The target is a response regulatory domain-containing protein from a Verrucomicrobiota bacterium: MTFSGVARPNNRPLPNQIPSQGADMRILVVEDQQDTRQVLTGLLRRWGYDVFPADSLKSGMDRLETEPPIDVILSDIGLPDGSGYALVSEARRRGKRVLAIALSGYAYPSDVRVAKLAGFDHHLSKPCDCHYLHTILQDRARWTT

The starting design is a 63-residue minibinder: MNRLEKLFFELSLEEMDKLYESGQFRDYYREQLKEFGDVSPSPKEYFLDLIEGSYEIEKKEAQ

Structure prediction before any mutation:
Amino acid sequence: MTFSGVARPNNRPLPNQIPSQGADMRILVVEDQQDTRQVLTGLLRRWGYDVFPADSLKSGMDRLETEPPIDVILSDIGLPDGSGYALVSEARRRGKRVLAIALSGYAYPSDVRVAKLAGFDHHLSKPCDCHYLHTILQDRARWTT
Amino acid sequence: MNRLEKLFFELSLEEMDKLYESGQFRDYYREQLKEFGDVSPSPKEYFLDLIEGSYEIEKKEAQ
Repeated sequence: MTFSGVARPNNRPLPNQIPSQGADMRILVVEDQQDTRQVLTGLLRRWGYDVFPADSLKSGMDRLETEPPIDVILSDIGLPDGSGYALVSEARRRGKRVLAIALSGYAYPSDVRVAKLAGFDHHLSKPCDCHYLHTILQDRARWTT
Repeated sequence: MNRLEKLFFELSLEEMDKLYESGQFRDYYREQLKEFGDVSPSPKEYFLDLIEGSYEIEKKEAQ
């Protein structure tokens, strides 16, 4: 008889199935439109992730190079000072193992092809597909090594 | 935390479920978003789709 088995005769109450706060997955959200950035940040924080919002390519690059390291990049492709492709290209050049998700309001075929070449792992249209994004992030959270 | 971010945390799953079952879910949040004006439909549509999707995910996982 194991001591732990006697202490729990029934199933524990199921916890909130959204990841807990501070799940050690840090998400850089790069979006220049303030309201959109705030909405994405609120969603991801409700899901329990540690979110670092940035409003430009420059601020995104600055955060990418600071501690603690970023695990996921969720970036708009079109930014006022450049493209989100530059974030992913830089992360790949530095050997960073990040999950990269592109946001596109204008999904022209050339934009999708360039995103793939820059190393984005997933592409989401705006408005964001909440169920697809959730699945992507949950899969990443299980593979955090 | 700003107003749009706070809105994701305002109601519990039980409160959201009551709104959803009564058919008032989107109307409740649309009312909360009126202070953001009528000239920017994209952030409102993003919020409405995301908060409803998040509720659906949370409800399904709780079953």

The site centres on a target helix, where hydrophobic V39 and L43 lie between acidic D35 and basic R45 and R46. Target C128, C130, H131 and H134 extend this surface, which the binder meets mainly with helices 1 and 4. All structures and outcomes here are computed, and only experiments could confirm them.

Every swap is in the binder. In helix 4, Y46 rests against target T36, K126 and P127. What does Y46M do?

Prediction: The candidate ranks far better and becomes the working design. M46 keeps target T36 and trades K126 and P127 for V39 and L40. A flexible, nonpolar chain probably fits this hydrophobic patch better than a rigid ring.

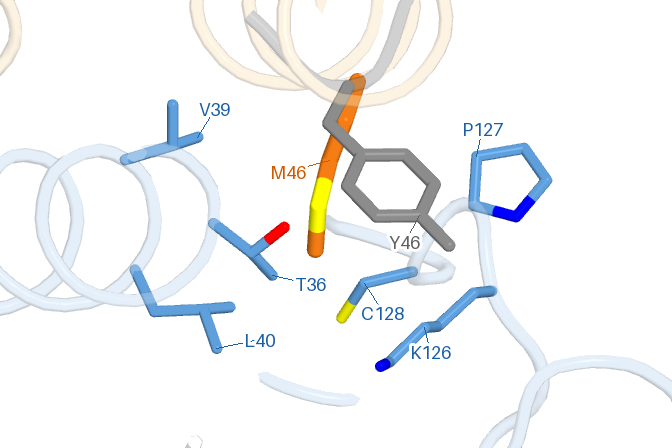
Y46M near target T36, V39, L40, K126 and P127, with the old side chain gray, the new one orange and target residues blue. These views use one predicted model apiece and draw its polar contacts as dashes; the description keeps to bonds found in a majority of the models.

D17, in helix 2, has no lasting contact with the target. Does D17S matter?

Prediction: It ranks far worse, with no reliable placement on the target. The contacts do not explain this.

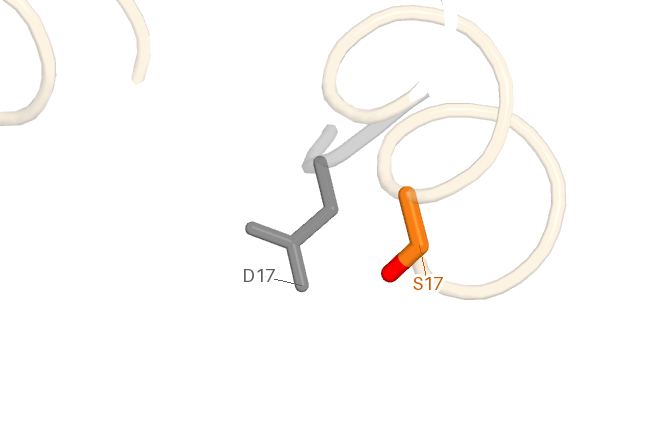
D17S overlaid on the earlier pose, with no target residue close enough to draw.

Binder M46 now touches target T36, V39 and L40. How does M46V fare?

Prediction: The swap is predicted to be severely damaging, and the binding mode becomes uncertain. Valine is short and branched and tyrosine bulky, so the position seems to need both reach and flexibility.

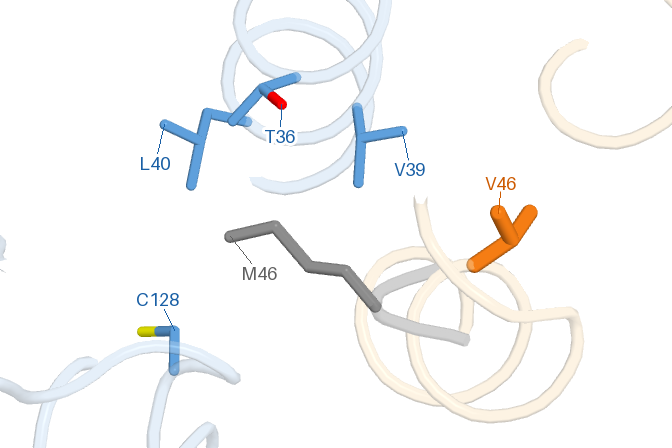
M46V on the earlier pose, beside target T36, V39, L40 and C128.

P43, in helix 4, leans on target D35. What follows from P43L?

Prediction: The ranking is about level, and proline stays. L43 touches target D35 and T36, and in a shifted pose binder E15 pairs with target R12. Binder M46 loses target T36 and V39, so gains and losses may cancel.

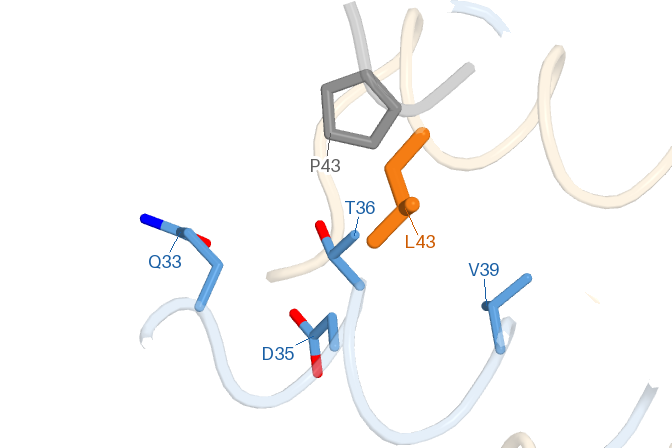
P43L with target Q33, D35, T36 and V39.

In helix 1, R3 forms a salt bridge with target D35. What about R3H?

Prediction: This is a much poorer predicted binder, with no dependable pose. Histidine is shorter and mostly neutral, so it probably cannot maintain the bridge.

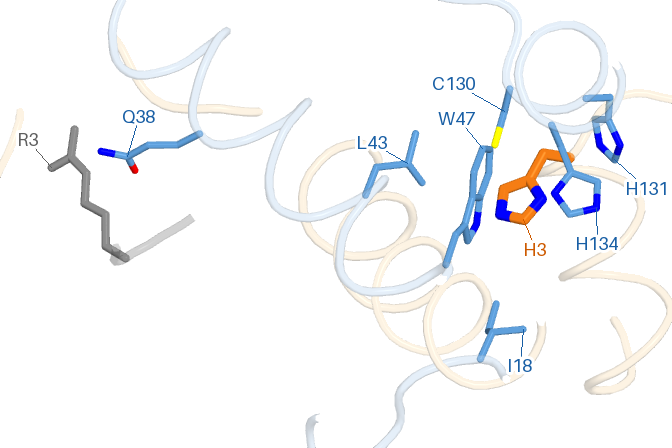
R3H on the earlier pose, in a view including target Q38, L43 and W47.

S12, in a loop, only grazes target N16. Where does S12L land?

Prediction: It ranks far worse, and its position on the target is unresolved. Leucine may crowd the loop, though so faint a contact explains little.

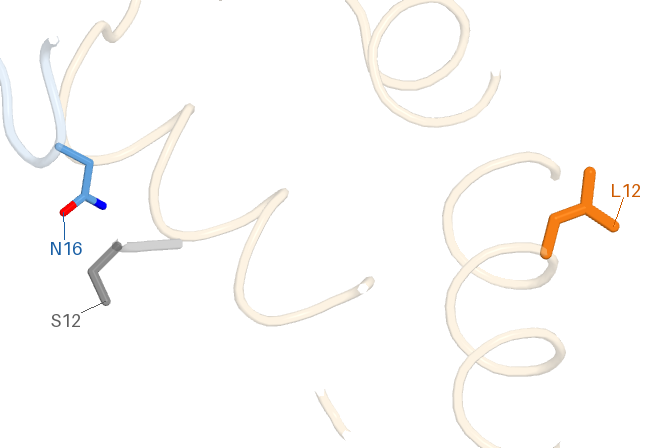
S12L overlaid on the earlier pose near target N16.

E5, in helix 1, lies against target T41 and G42 and forms a salt bridge with R45. What happens with E5K?

Prediction: Predicted affinity falls sharply, and no convincing complex emerges. Lysine puts a positive charge beside target R45, likely turning attraction into repulsion.

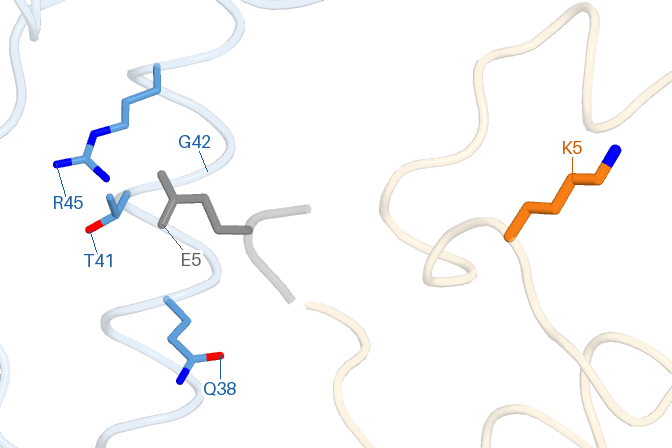
E5K on the earlier pose, facing target Q38, T41, G42 and R45.

F8, in helix 1, covers target V39, G42 and L43, with a backbone hydrogen bond to R46. How does F8Y compare?

Prediction: The added hydroxyl is predicted to be very damaging, leaving the pose in doubt. Burying a polar group against this nonpolar surface is probably costly.

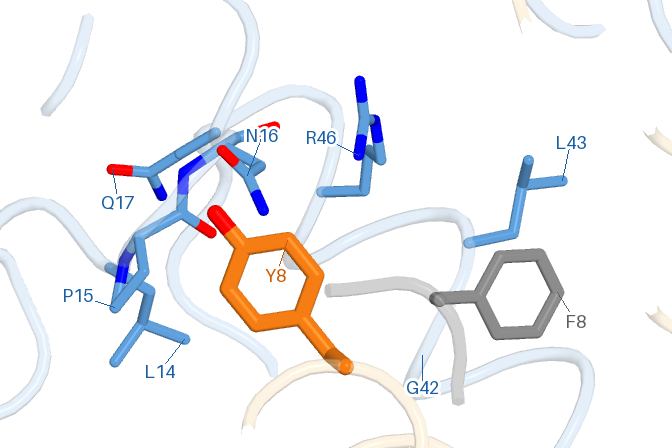
F8Y on the earlier pose, near target Q17, G42, L43 and R46.

G53, in helix 4, lightly brushes target C130 and H131. What comes of G53V?

Prediction: The candidate ranks far worse. V53 presses on both residues, but binder L50, E56 and I57 lose target C128, H131 and W47, respectively. The added bulk may prop the helix away from the surface.

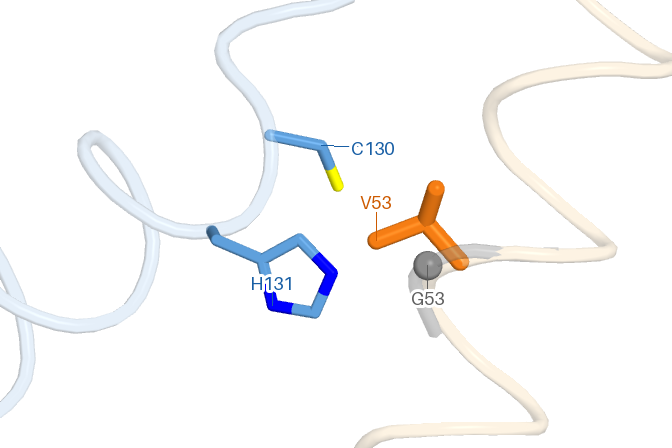
G53V opposite target C130 and H131.

Return to binder E5, which touches target T41 and G42 and pairs with R45. What does E5D do?

Prediction: It is predicted to be tolerated, ranking about the same, and the working design keeps glutamate. D5 retains target T41 and the R45 bridge but loses G42, while binder N2 and I57 lose target Q38 and W47. Charge appears to matter more than length.

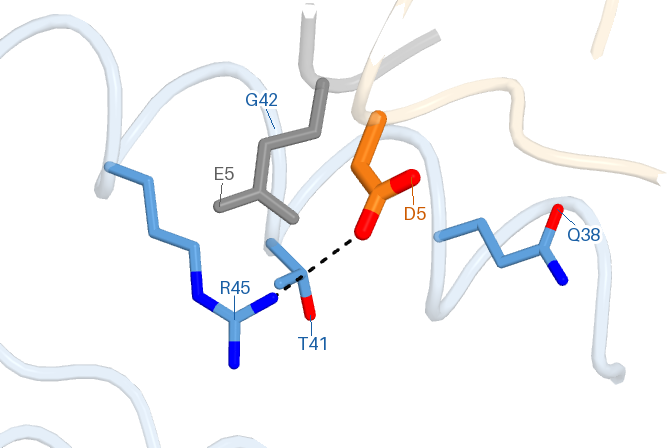
E5D with target Q38, T41, G42 and R45.

L4, in helix 1, sits among target D35, Q38 and V39, with a backbone hydrogen bond to Q38. How about L4W?

Prediction: Predicted affinity falls steeply, and the binder cannot be placed with confidence. Tryptophan is probably too large where these helices meet.

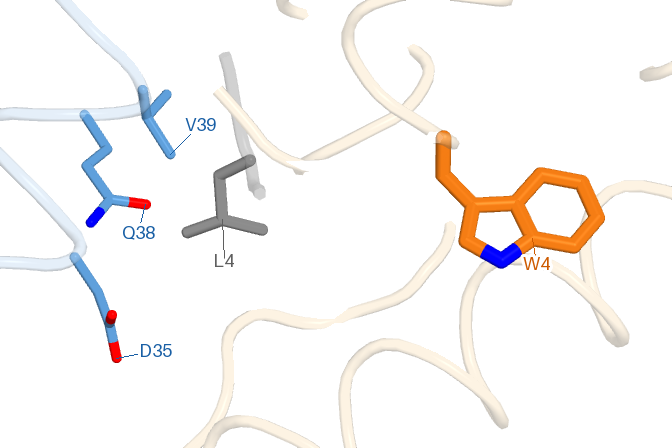
L4W on the earlier pose, against target D35, Q38 and V39.

Consider again binder E5, beside target T41 and G42 and bridged to R45. Where does E5Q rank?

Prediction: It ranks far worse. Q5 touches target Q38 and G42 but has no salt bridge. The pose moves, binder N2 gains a hydrogen bond to target Q38, and binder M46 loses target V39. Together with lysine and aspartate, this points to a need for negative charge.

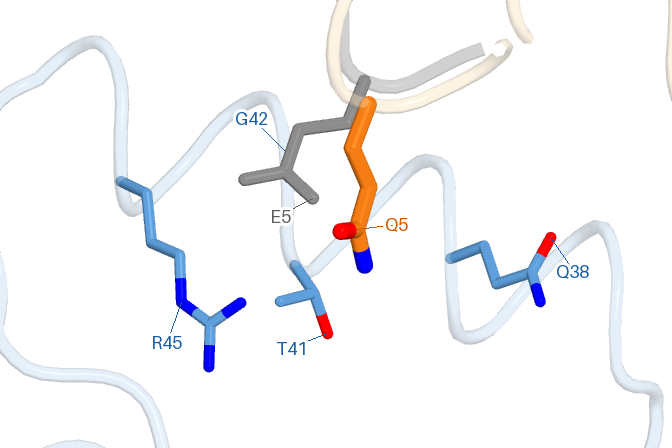
E5Q beside target Q38, T41, G42 and R45.

F47, in helix 4, contacts target V39. What is the effect of F47W?

Prediction: The result is a far poorer predicted binder. Tryptophan reaches target D35 as well as V39, but the pose shifts: binder V39 and P43 lose target D35, and binder M46 loses target T36. The larger ring seems to displace its neighbours.

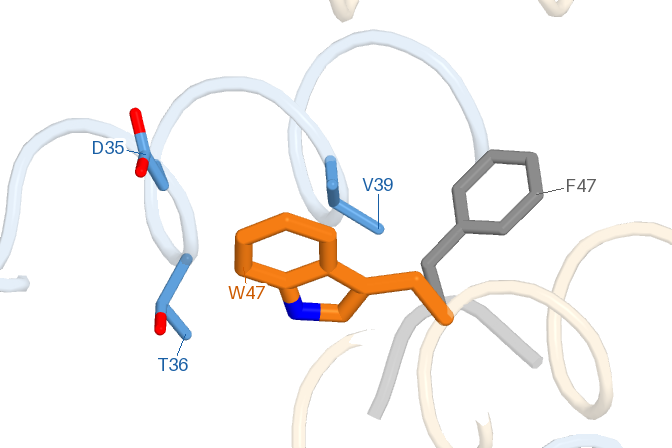
F47W with target D35, T36 and V39.

The binder's own V39, in a loop, touches target D35. What does V39F bring?

Prediction: It ranks worse. F39 meets target Q33 instead, and as the binder moves, its L4 and I57 lose target V39 and W47. Accommodating the ring may disturb packing on both binder helices.

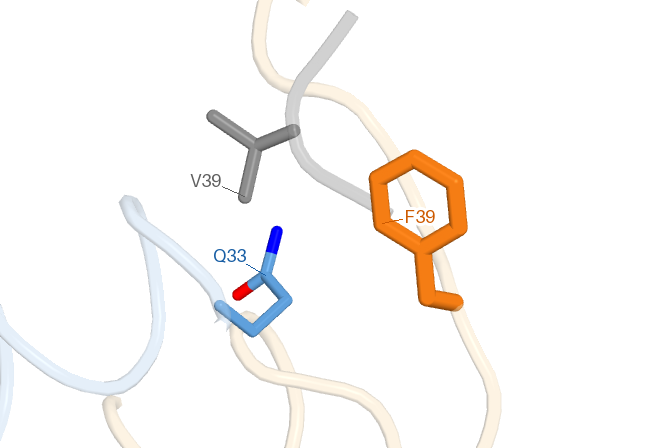
V39F near target Q33, with the old binder overlaid on the new pose.

E58, in helix 4, rests on target I18 and forms a salt bridge with R46. How does E58N fare?

Prediction: The swap is predicted to be highly damaging, with no trustworthy pose. Shorter, neutral asparagine cannot form the salt bridge, which is the likely cost.

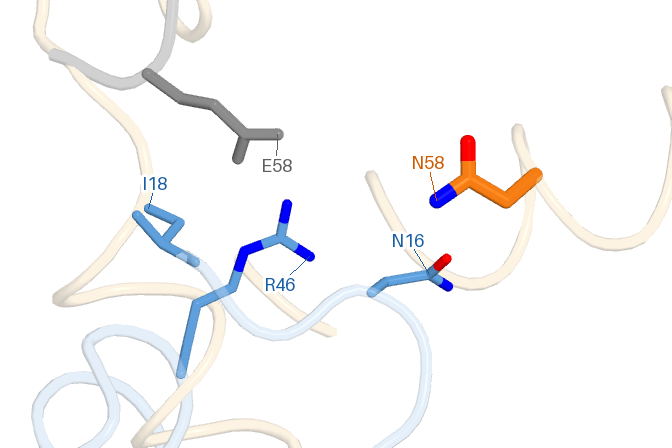
E58N on the earlier pose, near target N16, I18 and R46.

N2, just before helix 1, contacts target Q38. Does N2T change anything?

Prediction: Predicted affinity falls a long way, and the arrangement is uncertain. Asparagine may suit the start of this helix better, but the contacts give no clear reason.

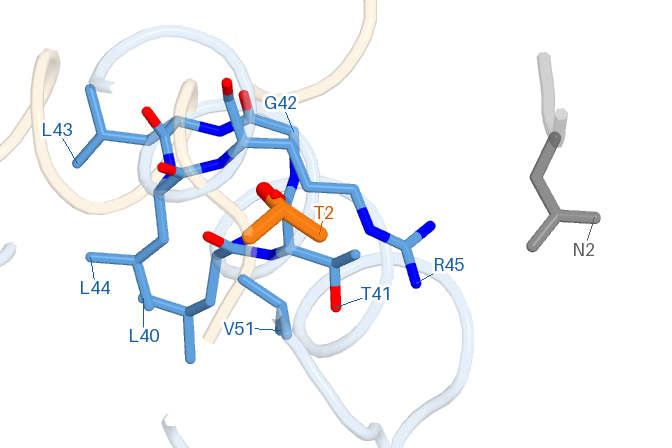
N2T on the earlier pose, in a view including target T41, G42 and R45.

Binder F8 spans target V39, G42 and L43, with its backbone bonded to R46. What happens with F8L?

Prediction: This candidate ranks far worse. L8 keeps target G42 and the backbone hydrogen bond but loses V39 and L43. Given the tyrosine result, the patch seems to favor a broad, wholly nonpolar ring.

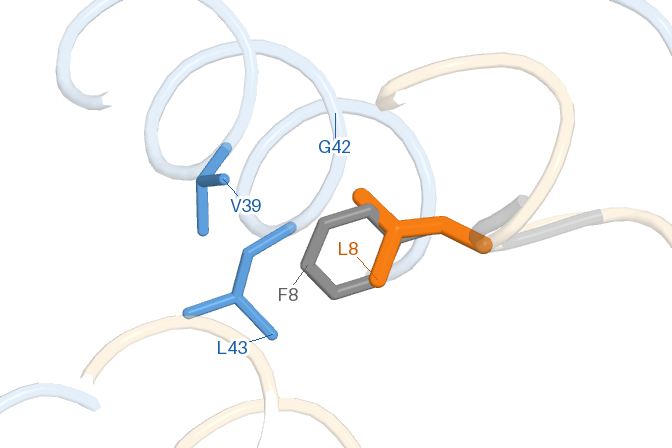
F8L with target V39, G42 and L43, the old binder overlaid on the new pose.

D38, in a binder loop, just skims target D35. What about D38Y?

Prediction: It is a much poorer predicted binder. Y38 still hardly reaches target D35, while target W47 gains packing from binder S54 and loses it from I57. Removing a negative charge near D35 might seem helpful, and the local contacts leave the drop unexplained.

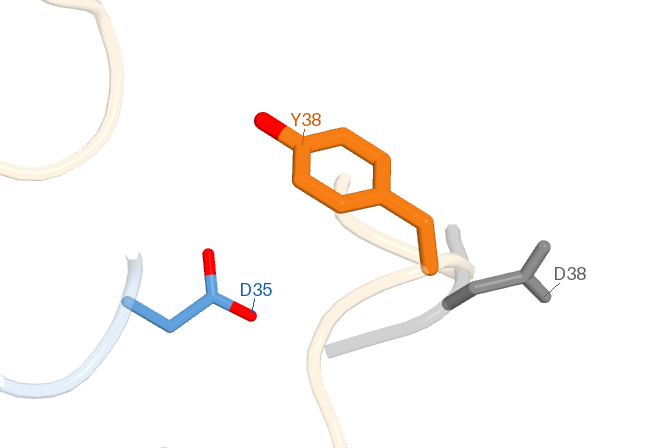
D38Y near target D35.

Binder P43 still lies against target D35. What does P43A do?

Prediction: Predicted affinity rises, and the swap joins the working design. A43 keeps target D35, which gains backbone and side-chain hydrogen bonding with binder S40 but loses binder L4. Binder M16 also meets target R46. Since leucine brings no gain, removing proline seems insufficient, and a small replacement may let the neighbouring loop settle.

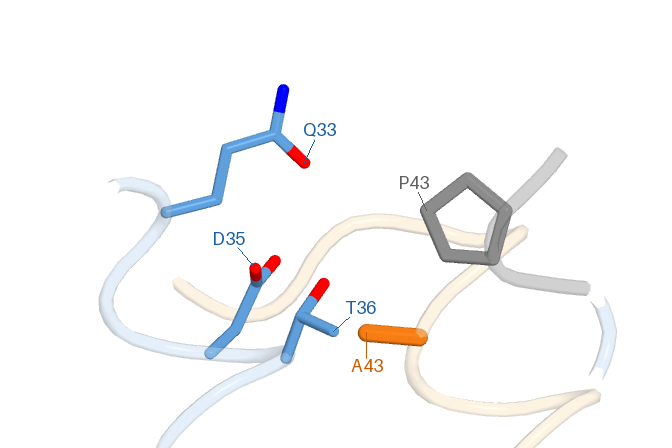
P43A with target Q33, D35 and T36.

The best design overall carries Y46M+P43A, ranks far better than the start and has a confidently predicted interface: MNRLEKLFFELSLEEMDKLYESGQFRDYYREQLKEFGDVSPSAKEMFLDLIEGSYEIEKKEAQ

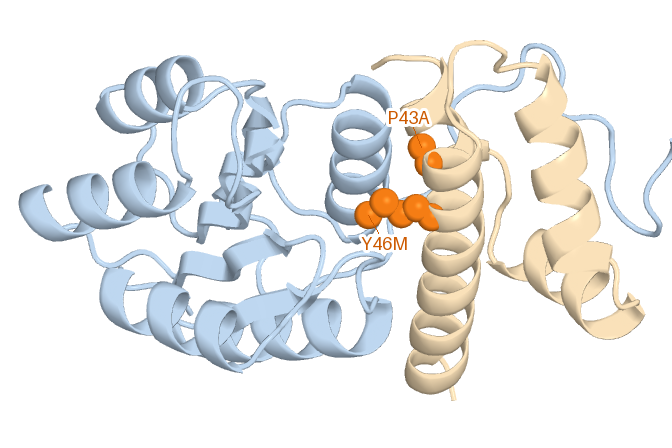
The final complex, with the target pale blue, the binder pale orange and the Y46M+P43A side chains as orange spheres.

What, then, does this target want? The predictions favor a closely fitted hydrophobic centre over target V39, L40 and L43. The binder supplies leucine at 4, phenylalanine at 8 and 47, and flexible methionine at 46, with L50 alongside. Around these, they favor complementary charges: an acid at binder 5 for target R45, glutamate at 58 for target R46, and probably arginine at 3, although its bridge to target D35 is not among the final contacts.

Small residues are favored at binder 43 and 53. Binder S54, E56, I57 and E61 extend the modelled interface over target W47, H131 and H134, and helices 2 and 3 meet target F3, though these contacts are untested by swaps.

The predictions argue against neutralizing or reversing the paired charges, shrinking F8 or adding a hydroxyl to it, shortening M46, and adding bulk at binder 4, 12, 38, 39, 47 or 53. They also favor keeping binder D17, a reminder that a residue without a target contact is not necessarily free to change.